Biochemist: Which surface of the target, a DUF1524 domain-containing protein from Gammaproteobacteria, does this 70-residue minibinder cover?

The target sequence is: MIGRLVLLAMFFSIVGCGQDPKSDQVTAIEEWPKEWTYEEGSCQNTETRLLVAEAADFIQWADPEACTIAQGAWQSWGRDAVLPYSVIWVVPLVTSGQAQISGATDWSREKQLEFLNDPDNLIILDTVSAKERGDHGPEQWRPIYKFWCEYAMRWQRVKSHYGLELTAEEQTSLVEMRQACEPDAS

The starting binder is: MSDFDYASSGDRNIKRDIAYLYYLLRDEADPDEYRKIKEYAKNNKDPEEALIILYEMLVKVRQKRKAKQQ

Structure prediction before any mutation:
């Protein structure tokens, strides 16, 4: 906890490069809107659509319109387990905390929601793995090996698409993880 | 707060899932094995950890049966 506060203060001092934003909208690690969005004419929000696409078993619905998931099974990226709905979570790959320390300090609410609802920026973690990862980048937390290639490629793609910065430590870890993209990597 | 606390849009019911796992394990595990699994999982006060443990044990029970059948 203390280390995160110190890093946050040092990060903003470095990123601030002679700028001193006084607005509460430009604070480090602020609460972004946390809501799943809907496409027009659909009762399935972003979370539901991703879980339908990634289901490892038949989904049981709480309602006849297939709007609310009651049961199913999903592979976690954090452990080699296929798990039921109550212990898996759809979470951002690059979190809002990561985005904020990487340059997302002046984003509109609309852009924040776009980022958090972008399917390319969403993965599935079990509860324990989600807590362990927190806002860590790939230099401090990695998914299980079978997801290294996709995690690393998407981390780079998402940060590039949204204009977010990579640290040297992130880049070192991502280079290592991308070795899993090659069939004969040992 | 982390992004982990997104509002869940599904019918999340951890007690129902735990009960169902005990039902499956009671049916599929040997009685001695089931008793040990139940005691081990009961000692975990975190329901989410307990559920994950029970799921992993169900996988092991099923793998053991598959290996016996070749």
């Amino acid at each position: 906890m203390i280390g995160r506060l110190v890093l946050l203060a040092m990060f903003f001092s470095i990123v601030g490069c002679g700028q001193d934003p006084k607005s509460d909208q430009v604070t480090a690690i602020e609460e972004w809107p946390k809501e799943w969005t809907y496409e027009e004419g659909s009762c399935q929000n972003t979370e539901t659509r991703l879980l339908v696409a990634e289901a490892a078993d038949f989904i049981q619905w709480a309602d006849p319109e297939a709007c609310t998931i009651a049961q199913g099974a999903w592979q976690s990226w954090g452990r080699d387990a296929v798990l039921p709905y109550s212990v898996i979570w759809v979470v951002p790959l690059v979190t809002s905390g990561q985005a904020q320390i990487s340059g997302a300090t002046d984003w509109s609410r609309e852009k924040q929601l776009e980022f958090l609802n972008d399917p390319d920026n969403l993965i599935i973690l079990d509860t324990v793995s989600a807590k362990e990862r927190g806002d860590h980048g790939p230099e401090q937390w990695r998914p299980i090996y079978k997801f290294w290639c996709e995690y690393a490629m998407r981390w780079q793609r998402v940060k590039s698409h949204y204009g977010l910065e990579l640290t040297a430590e992130e880049q070192t870890s991502l280079v290592e993880m991308r070795q899993a993209c090659e069939p004969d990597a040992s | 707060m982390s992004d982990f606390d997104y509002a869940s849009s599904g019918d999340r019911n951890i007690k129902r899932d735990i009960a169902y796992l005990y039902y499956l394990l009671r049916d599929e595990a040997d009685p001695d094995e089931y008793r040990k699994i139940k005691e081990y999982a009961k000692n975990n006060k975190d329901p989410e950890e307990a559920l994950i443990i029970l799921y992993e044990m169900l996988v092991k029970v099923r793998q053991k049966r598959k290996a016996k059948q070749q």

Structural biologist: Its N-terminal loop lies across target Tyr85, Ser86 and Trp89, and its first helix meets that same serine. Its third helix covers target Leu83, Pro84, Val87 and Val128, a nonpolar patch bordered by Arg79 and Lys131. All structures and outcomes here are computed, with no binding measurements behind them.

Biochemist: What does Y22L do in the binder's first helix?

Structural biologist: Tyr22 has no lasting contact with the target, and predicted binding is about the same. Leucine makes none either, so the parent sequence stays.

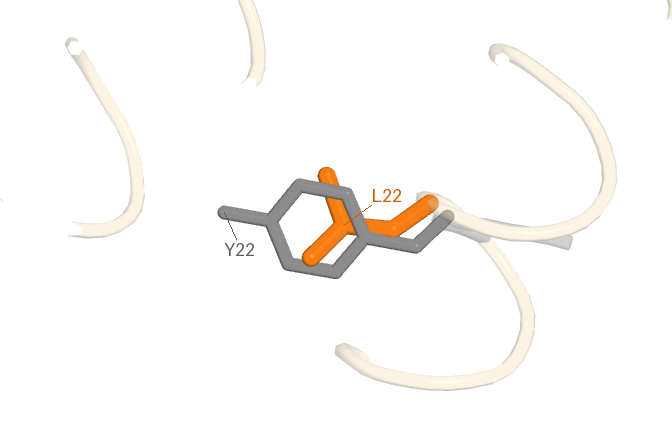
Y22L, with the old side chain gray and the new one orange; target residues, blue in close-ups, are too distant to appear here. In every panel, a dashed line is a polar contact in that particular model; some don't hold up in repeat predictions, and the text doesn't count them.

Biochemist: And R12Y, in the loop?

Structural biologist: Binder Arg12 hydrogen-bonds to the target backbone at Tyr85, Ser86 and Ile88, and lies against Trp89. The mutation is expected to hurt. The mutant has no reliable pose, so its contacts cannot explain why.

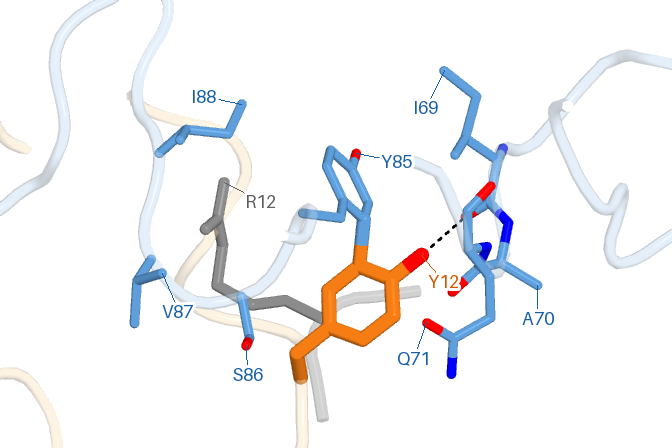
R12Y near target Tyr85, Ser86 and Ile88.

Biochemist: What about R12E/R16S?

Structural biologist: This also replaces binder Arg16, which hydrogen-bonds to the backbone of target Ala70. Predicted binding is weaker. The binder's placement is again uncertain, and neither mutation can be blamed alone.

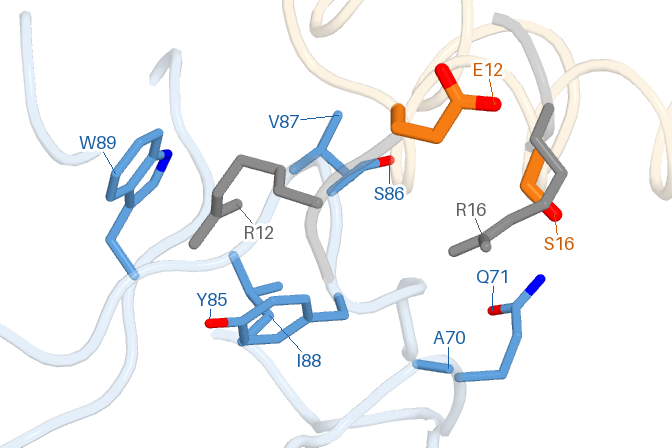
R12E/R16S laid onto the parent's pose, near target Ala70, Tyr85 and Trp89.

Biochemist: How does S9M fare?

Structural biologist: Ser9, in the binder's loop, hydrogen-bonds to target Asn45, Glu47 and Thr48. The swap is predicted to be harmless, with no real gain, and is not kept. Methionine finds no steady partner, but binder Arg12 gains a salt bridge to target Glu47, which may compensate.

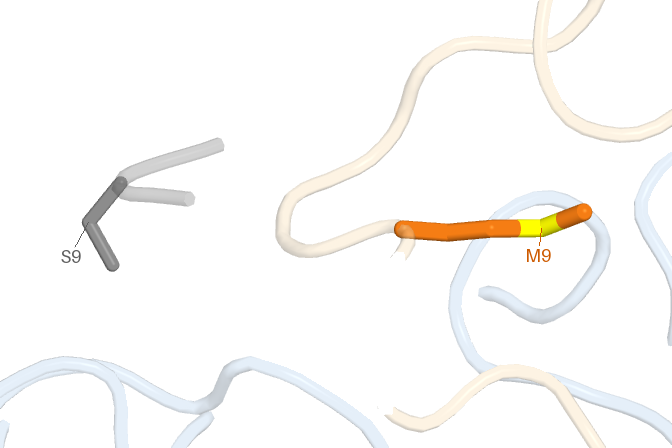
S9M, with the old binder laid onto the new pose and no target residue nearby.

Biochemist: What happens with D11G/I14V?

Structural biologist: Binder Asp11 touches target Ala70 and shares a backbone hydrogen bond with Ile69, while binder Ile14 grazes target Ser86 and Val87. Predicted binding is stronger, and this becomes the parent sequence. The pose shifts: Gly11 only brushes the target, Val14 rests on target Ser86, and binder Arg12 and Ile52 gain target Glu47 and Leu83, respectively. Some loop contacts go. A more flexible loop and a smaller helix residue may let the binder settle better, though their effects cannot be separated.

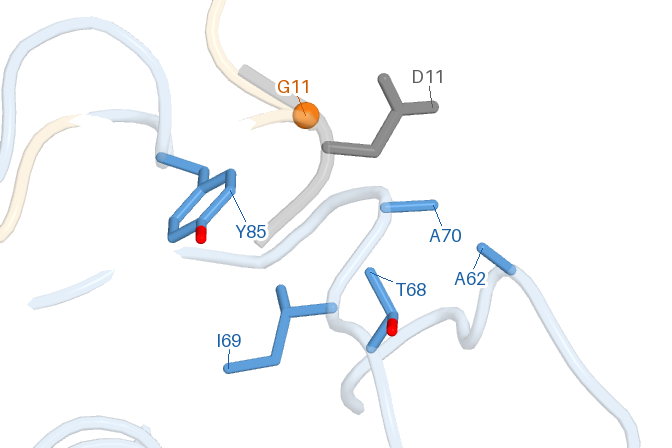
D11G beside target Ile69, Ala70 and Tyr85.

Biochemist: And E48D, in the third helix?

Structural biologist: Binder Glu48 touches target Val87 and Thr127 and forms a salt bridge with Lys131. Shortening it is expected to help, and E48D joins the parent sequence. Aspartate gives up Val87 but keeps the other contacts, perhaps holding the charge pair with less side-chain motion to restrain.

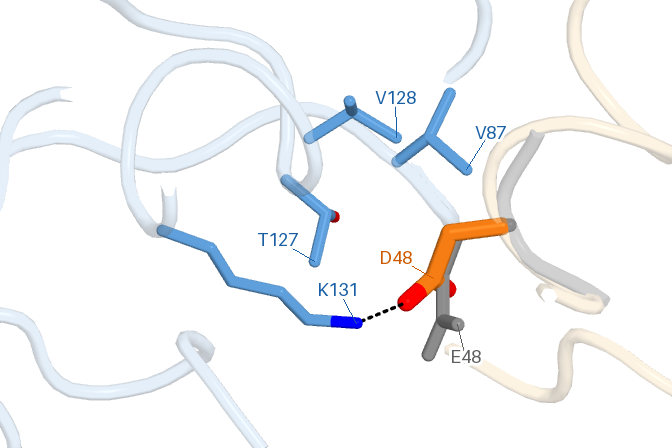
E48D with target Val87, Thr127 and Lys131.

Biochemist: What about reversing the neighboring charge with E49K?

Structural biologist: Binder Glu49 now pairs with target Arg79 and touches Val128. The reversal is predicted to be harmful. Lysine still reaches Val128 but loses the salt bridge, and a positive charge probably sits poorly near that arginine.

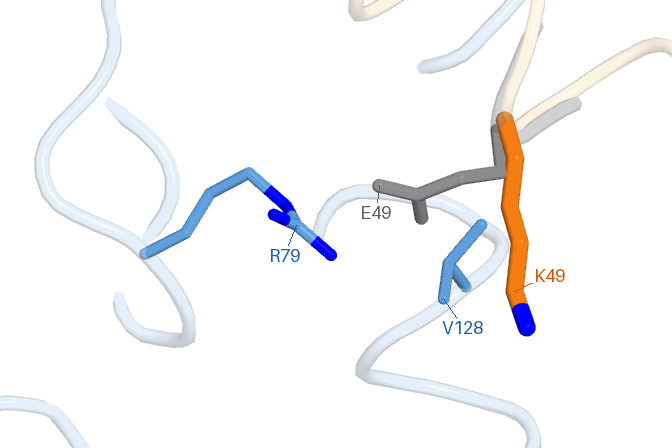
E49K with target Arg79 and Val128.

Biochemist: What does R12N do?

Structural biologist: In this parent, Arg12 pairs with target Glu47, bonds to the backbone of Tyr85 and Ile88, and lies along Tyr85, Ser86 and Trp89. Predicted binding is far weaker. The pose moves and asparagine holds no steady contact, plausibly because it is short and uncharged.

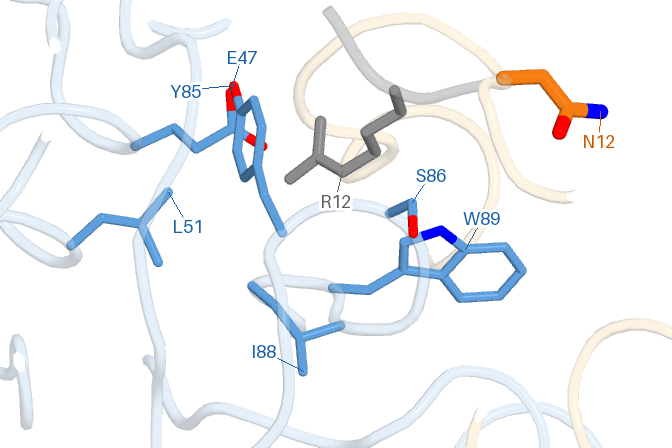
R12N near target Glu47, Tyr85 and Trp89.

Biochemist: And D17T, in the first helix?

Structural biologist: Binder Asp17 hydrogen-bonds to target Ser86. The mutation is expected to hurt. Threonine also bonds to that serine, but binder Asn13 and Val14 lose their contacts with it, suggesting that aspartate helps position the whole segment.

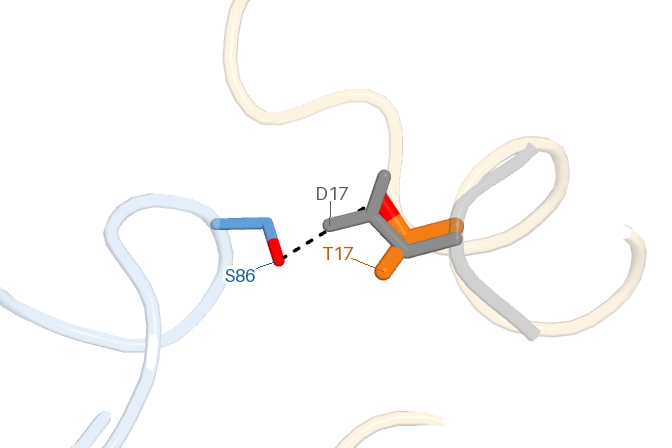
D17T beside target Ser86.

Biochemist: How about Y6N/Y55M?

Structural biologist: Binder Tyr6 has no steady partner in this parent, while Tyr55 rests on target Leu83 and Pro84. The mutant is predicted to bind more weakly. Asn6 stays unengaged and Met55 covers the same pair, but the pose shifts and binder Asn13 loses its bond to target Ser86. The contacts do not reveal which mutation is responsible.

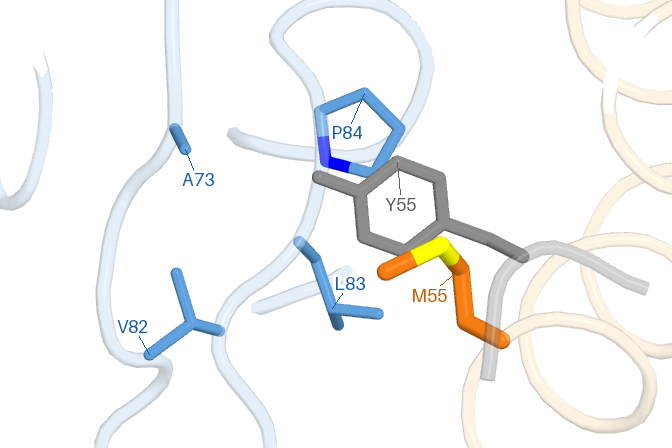
Y55M against target Leu83 and Pro84.

Biochemist: What comes of E56I?

Structural biologist: Binder Glu56 only skims target Ala81 and Leu83 in this parent. Isoleucine is predicted to be helpful, and is carried forward. It settles against Ala81, although binder Glu49 loses touch with target Val128. A nonpolar side chain probably suits this edge of the patch better than an unpaired acid.

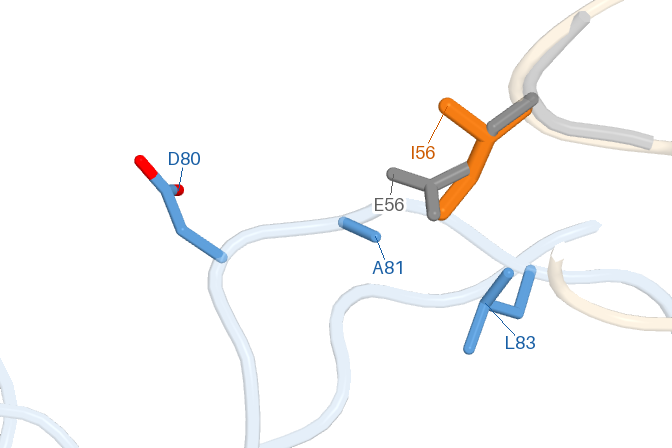
E56I near target Asp80, Ala81 and Leu83.

Biochemist: And R12K?

Structural biologist: Binder Arg12 still has its salt bridge to target Glu47, its backbone bonds and its packing. Predicted binding is essentially unchanged, and the parent sequence keeps arginine. Lysine lacks the salt bridge but bonds to the backbone of target Tyr85 and Ile88 and preserves the packing. A long, positive hydrogen-bond donor seems to matter more than that particular charge pair.

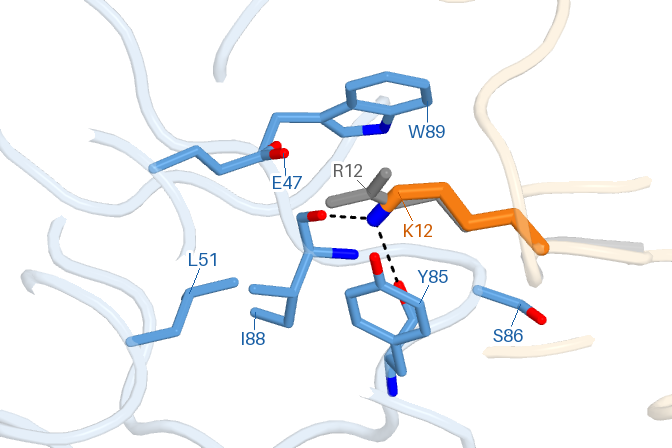
R12K with target Glu47, Tyr85, Ile88 and Trp89.

Biochemist: What about R12D?

Structural biologist: This puts an acid where arginine meets target Glu47 and the backbone around Tyr85. It is expected to hurt greatly. Aspartate makes no lasting contact, the binder shifts, and its Leu51 leaves target Pro84. A short carboxylate cannot donate those hydrogen bonds and may be repelled by Glu47.

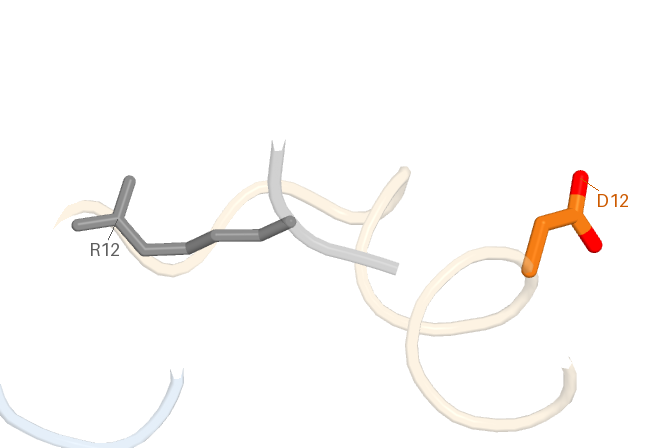
R12D, with the old binder laid onto the new pose and no target residue in range.

Biochemist: How does R12Q compare with the parent?

Structural biologist: The same arginine contacts are at stake, and predicted binding is much weaker. Glutamine finds no stable partner, the pose changes, and binder Asp3 loses its bonds to target Ser96. Glutamine can donate hydrogen bonds, so that ability alone appears insufficient without the reach or charge.

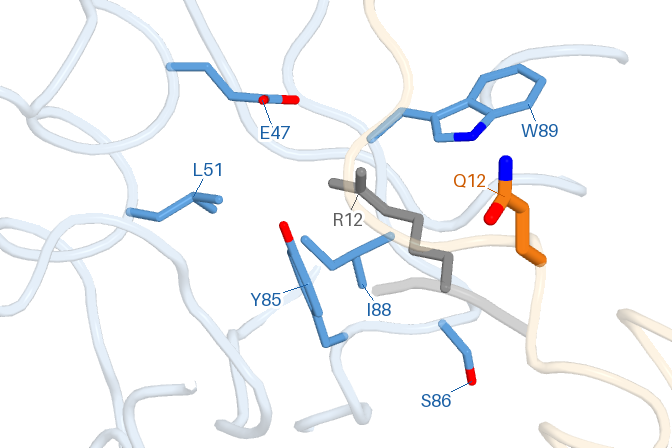
R12Q near target Glu47, Tyr85 and Ile88.

Biochemist: And R12I/N13T?

Structural biologist: Beside Arg12 and its network, binder Asn13 uses its backbone to hydrogen-bond to target Ser86. The pair is predicted to be very harmful. Neither new residue engages steadily, and in the shifted pose binder Asp17 and Leu51 lose target Ser86 and Pro84, respectively. Losing arginine could account for this, but N13T is not isolated.

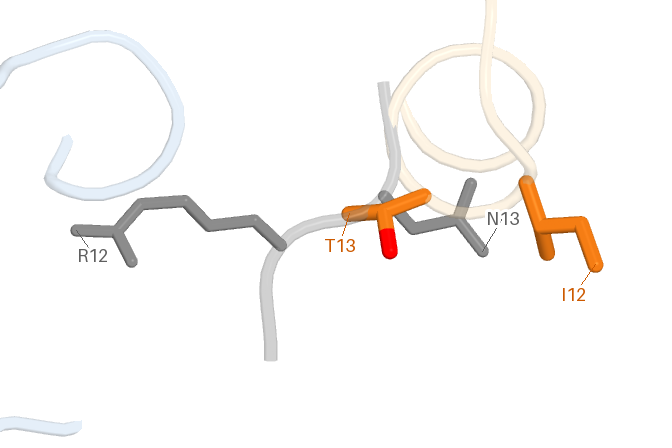
R12I/N13T, with the old binder laid onto the new pose and no target residue close enough to draw.

Biochemist: What does E49Y/L51Q do to the third helix?

Structural biologist: Binder Glu49 pairs with target Arg79, and binder Leu51 covers target Pro84 and Val87. Predicted binding falls sharply. Tyr49 touches target Val128 instead, Gln51 retains only Val87, and the pose shifts, parting binder Arg12 from target Glu47. Both the missing charge and the reduced nonpolar cover may contribute.

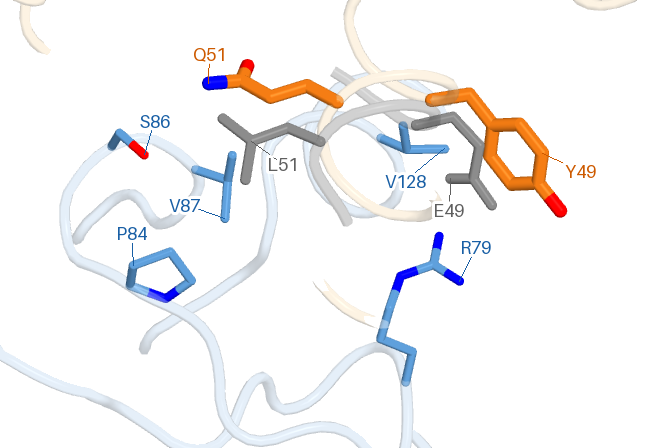
E49Y/L51Q with target Arg79, Pro84, Val87 and Val128.

Biochemist: What about D17T now that the parent carries Ile56?

Structural biologist: Binder Asp17 still bonds to target Ser86. Here the mutation is expected to hurt badly. Threonine scarcely reaches the serine, and binder Asn13 again loses its backbone bond, which fits a positioning role for aspartate.

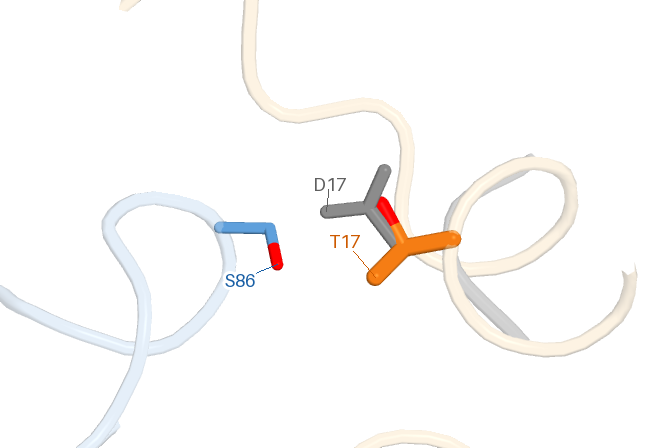
D17T next to target Ser86.

Biochemist: And I52E?

Structural biologist: Binder Ile52 nestles among target Arg79, Leu83, Val87, Asp126 and Val128. The mutant's predicted binding is far weaker. In a shifted pose, glutamate touches target Thr127 and Val128 and pairs with Lys131, which binder Asp48 loses. The largely nonpolar site probably accommodates a carboxylate poorly.

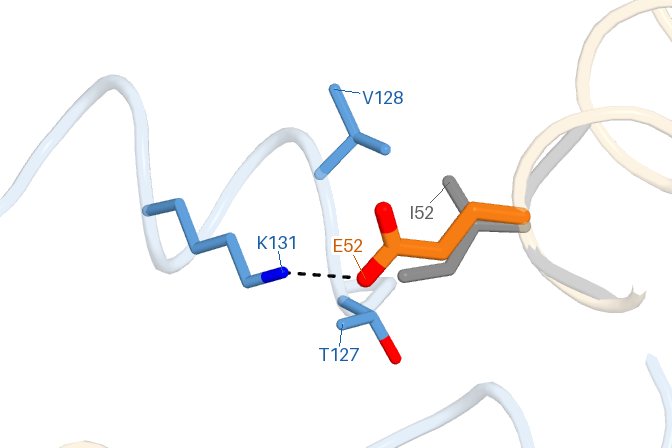
I52E, with the old binder laid onto the new pose, near target Thr127, Val128 and Lys131.

Biochemist: Which design comes out best overall?

Structural biologist: The one carrying D11G/I14V/E48D/E56I. Its predicted binding is far stronger than the starting binder's, and its interface is modelled with confidence.

Its sequence is: MSDFDYASSGGRNVKRDIAYLYYLLRDEADPDEYRKIKEYAKNNKDPDEALIILYIMLVKVRQKRKAKQQ

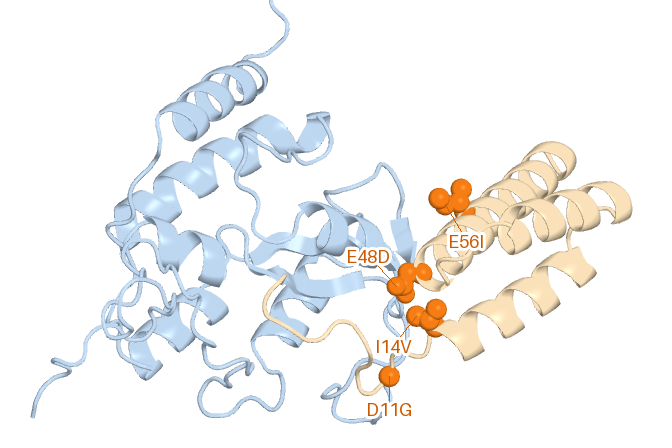
The final complex, with the target pale blue, the binder pale orange and side chains that differ from the start as orange spheres.

Biochemist: So what does this target want from a binder?

Structural biologist: The predictions favor a long, positive side chain at binder position 12, arginine or lysine, reaching the backbone of target Tyr85 and Ile88. Nearby, they favor binder Asp17 against target Ser86, and Gly11 with Val14 as a pair.

On the binder's third helix, they favor Leu51, Ile52, Tyr55 and Ile56 covering the nonpolar patch, although only positions 52 and 56 are changed alone. Acids suit the rim, with binder Asp48 facing target Lys131 and binder Glu49 facing target Arg79. Binder positions 9 and 22 tolerate the replacements tried. The predictions argue against neutral or acidic residues at 12, threonine at 17, a positive charge at 49 and an acid at 52.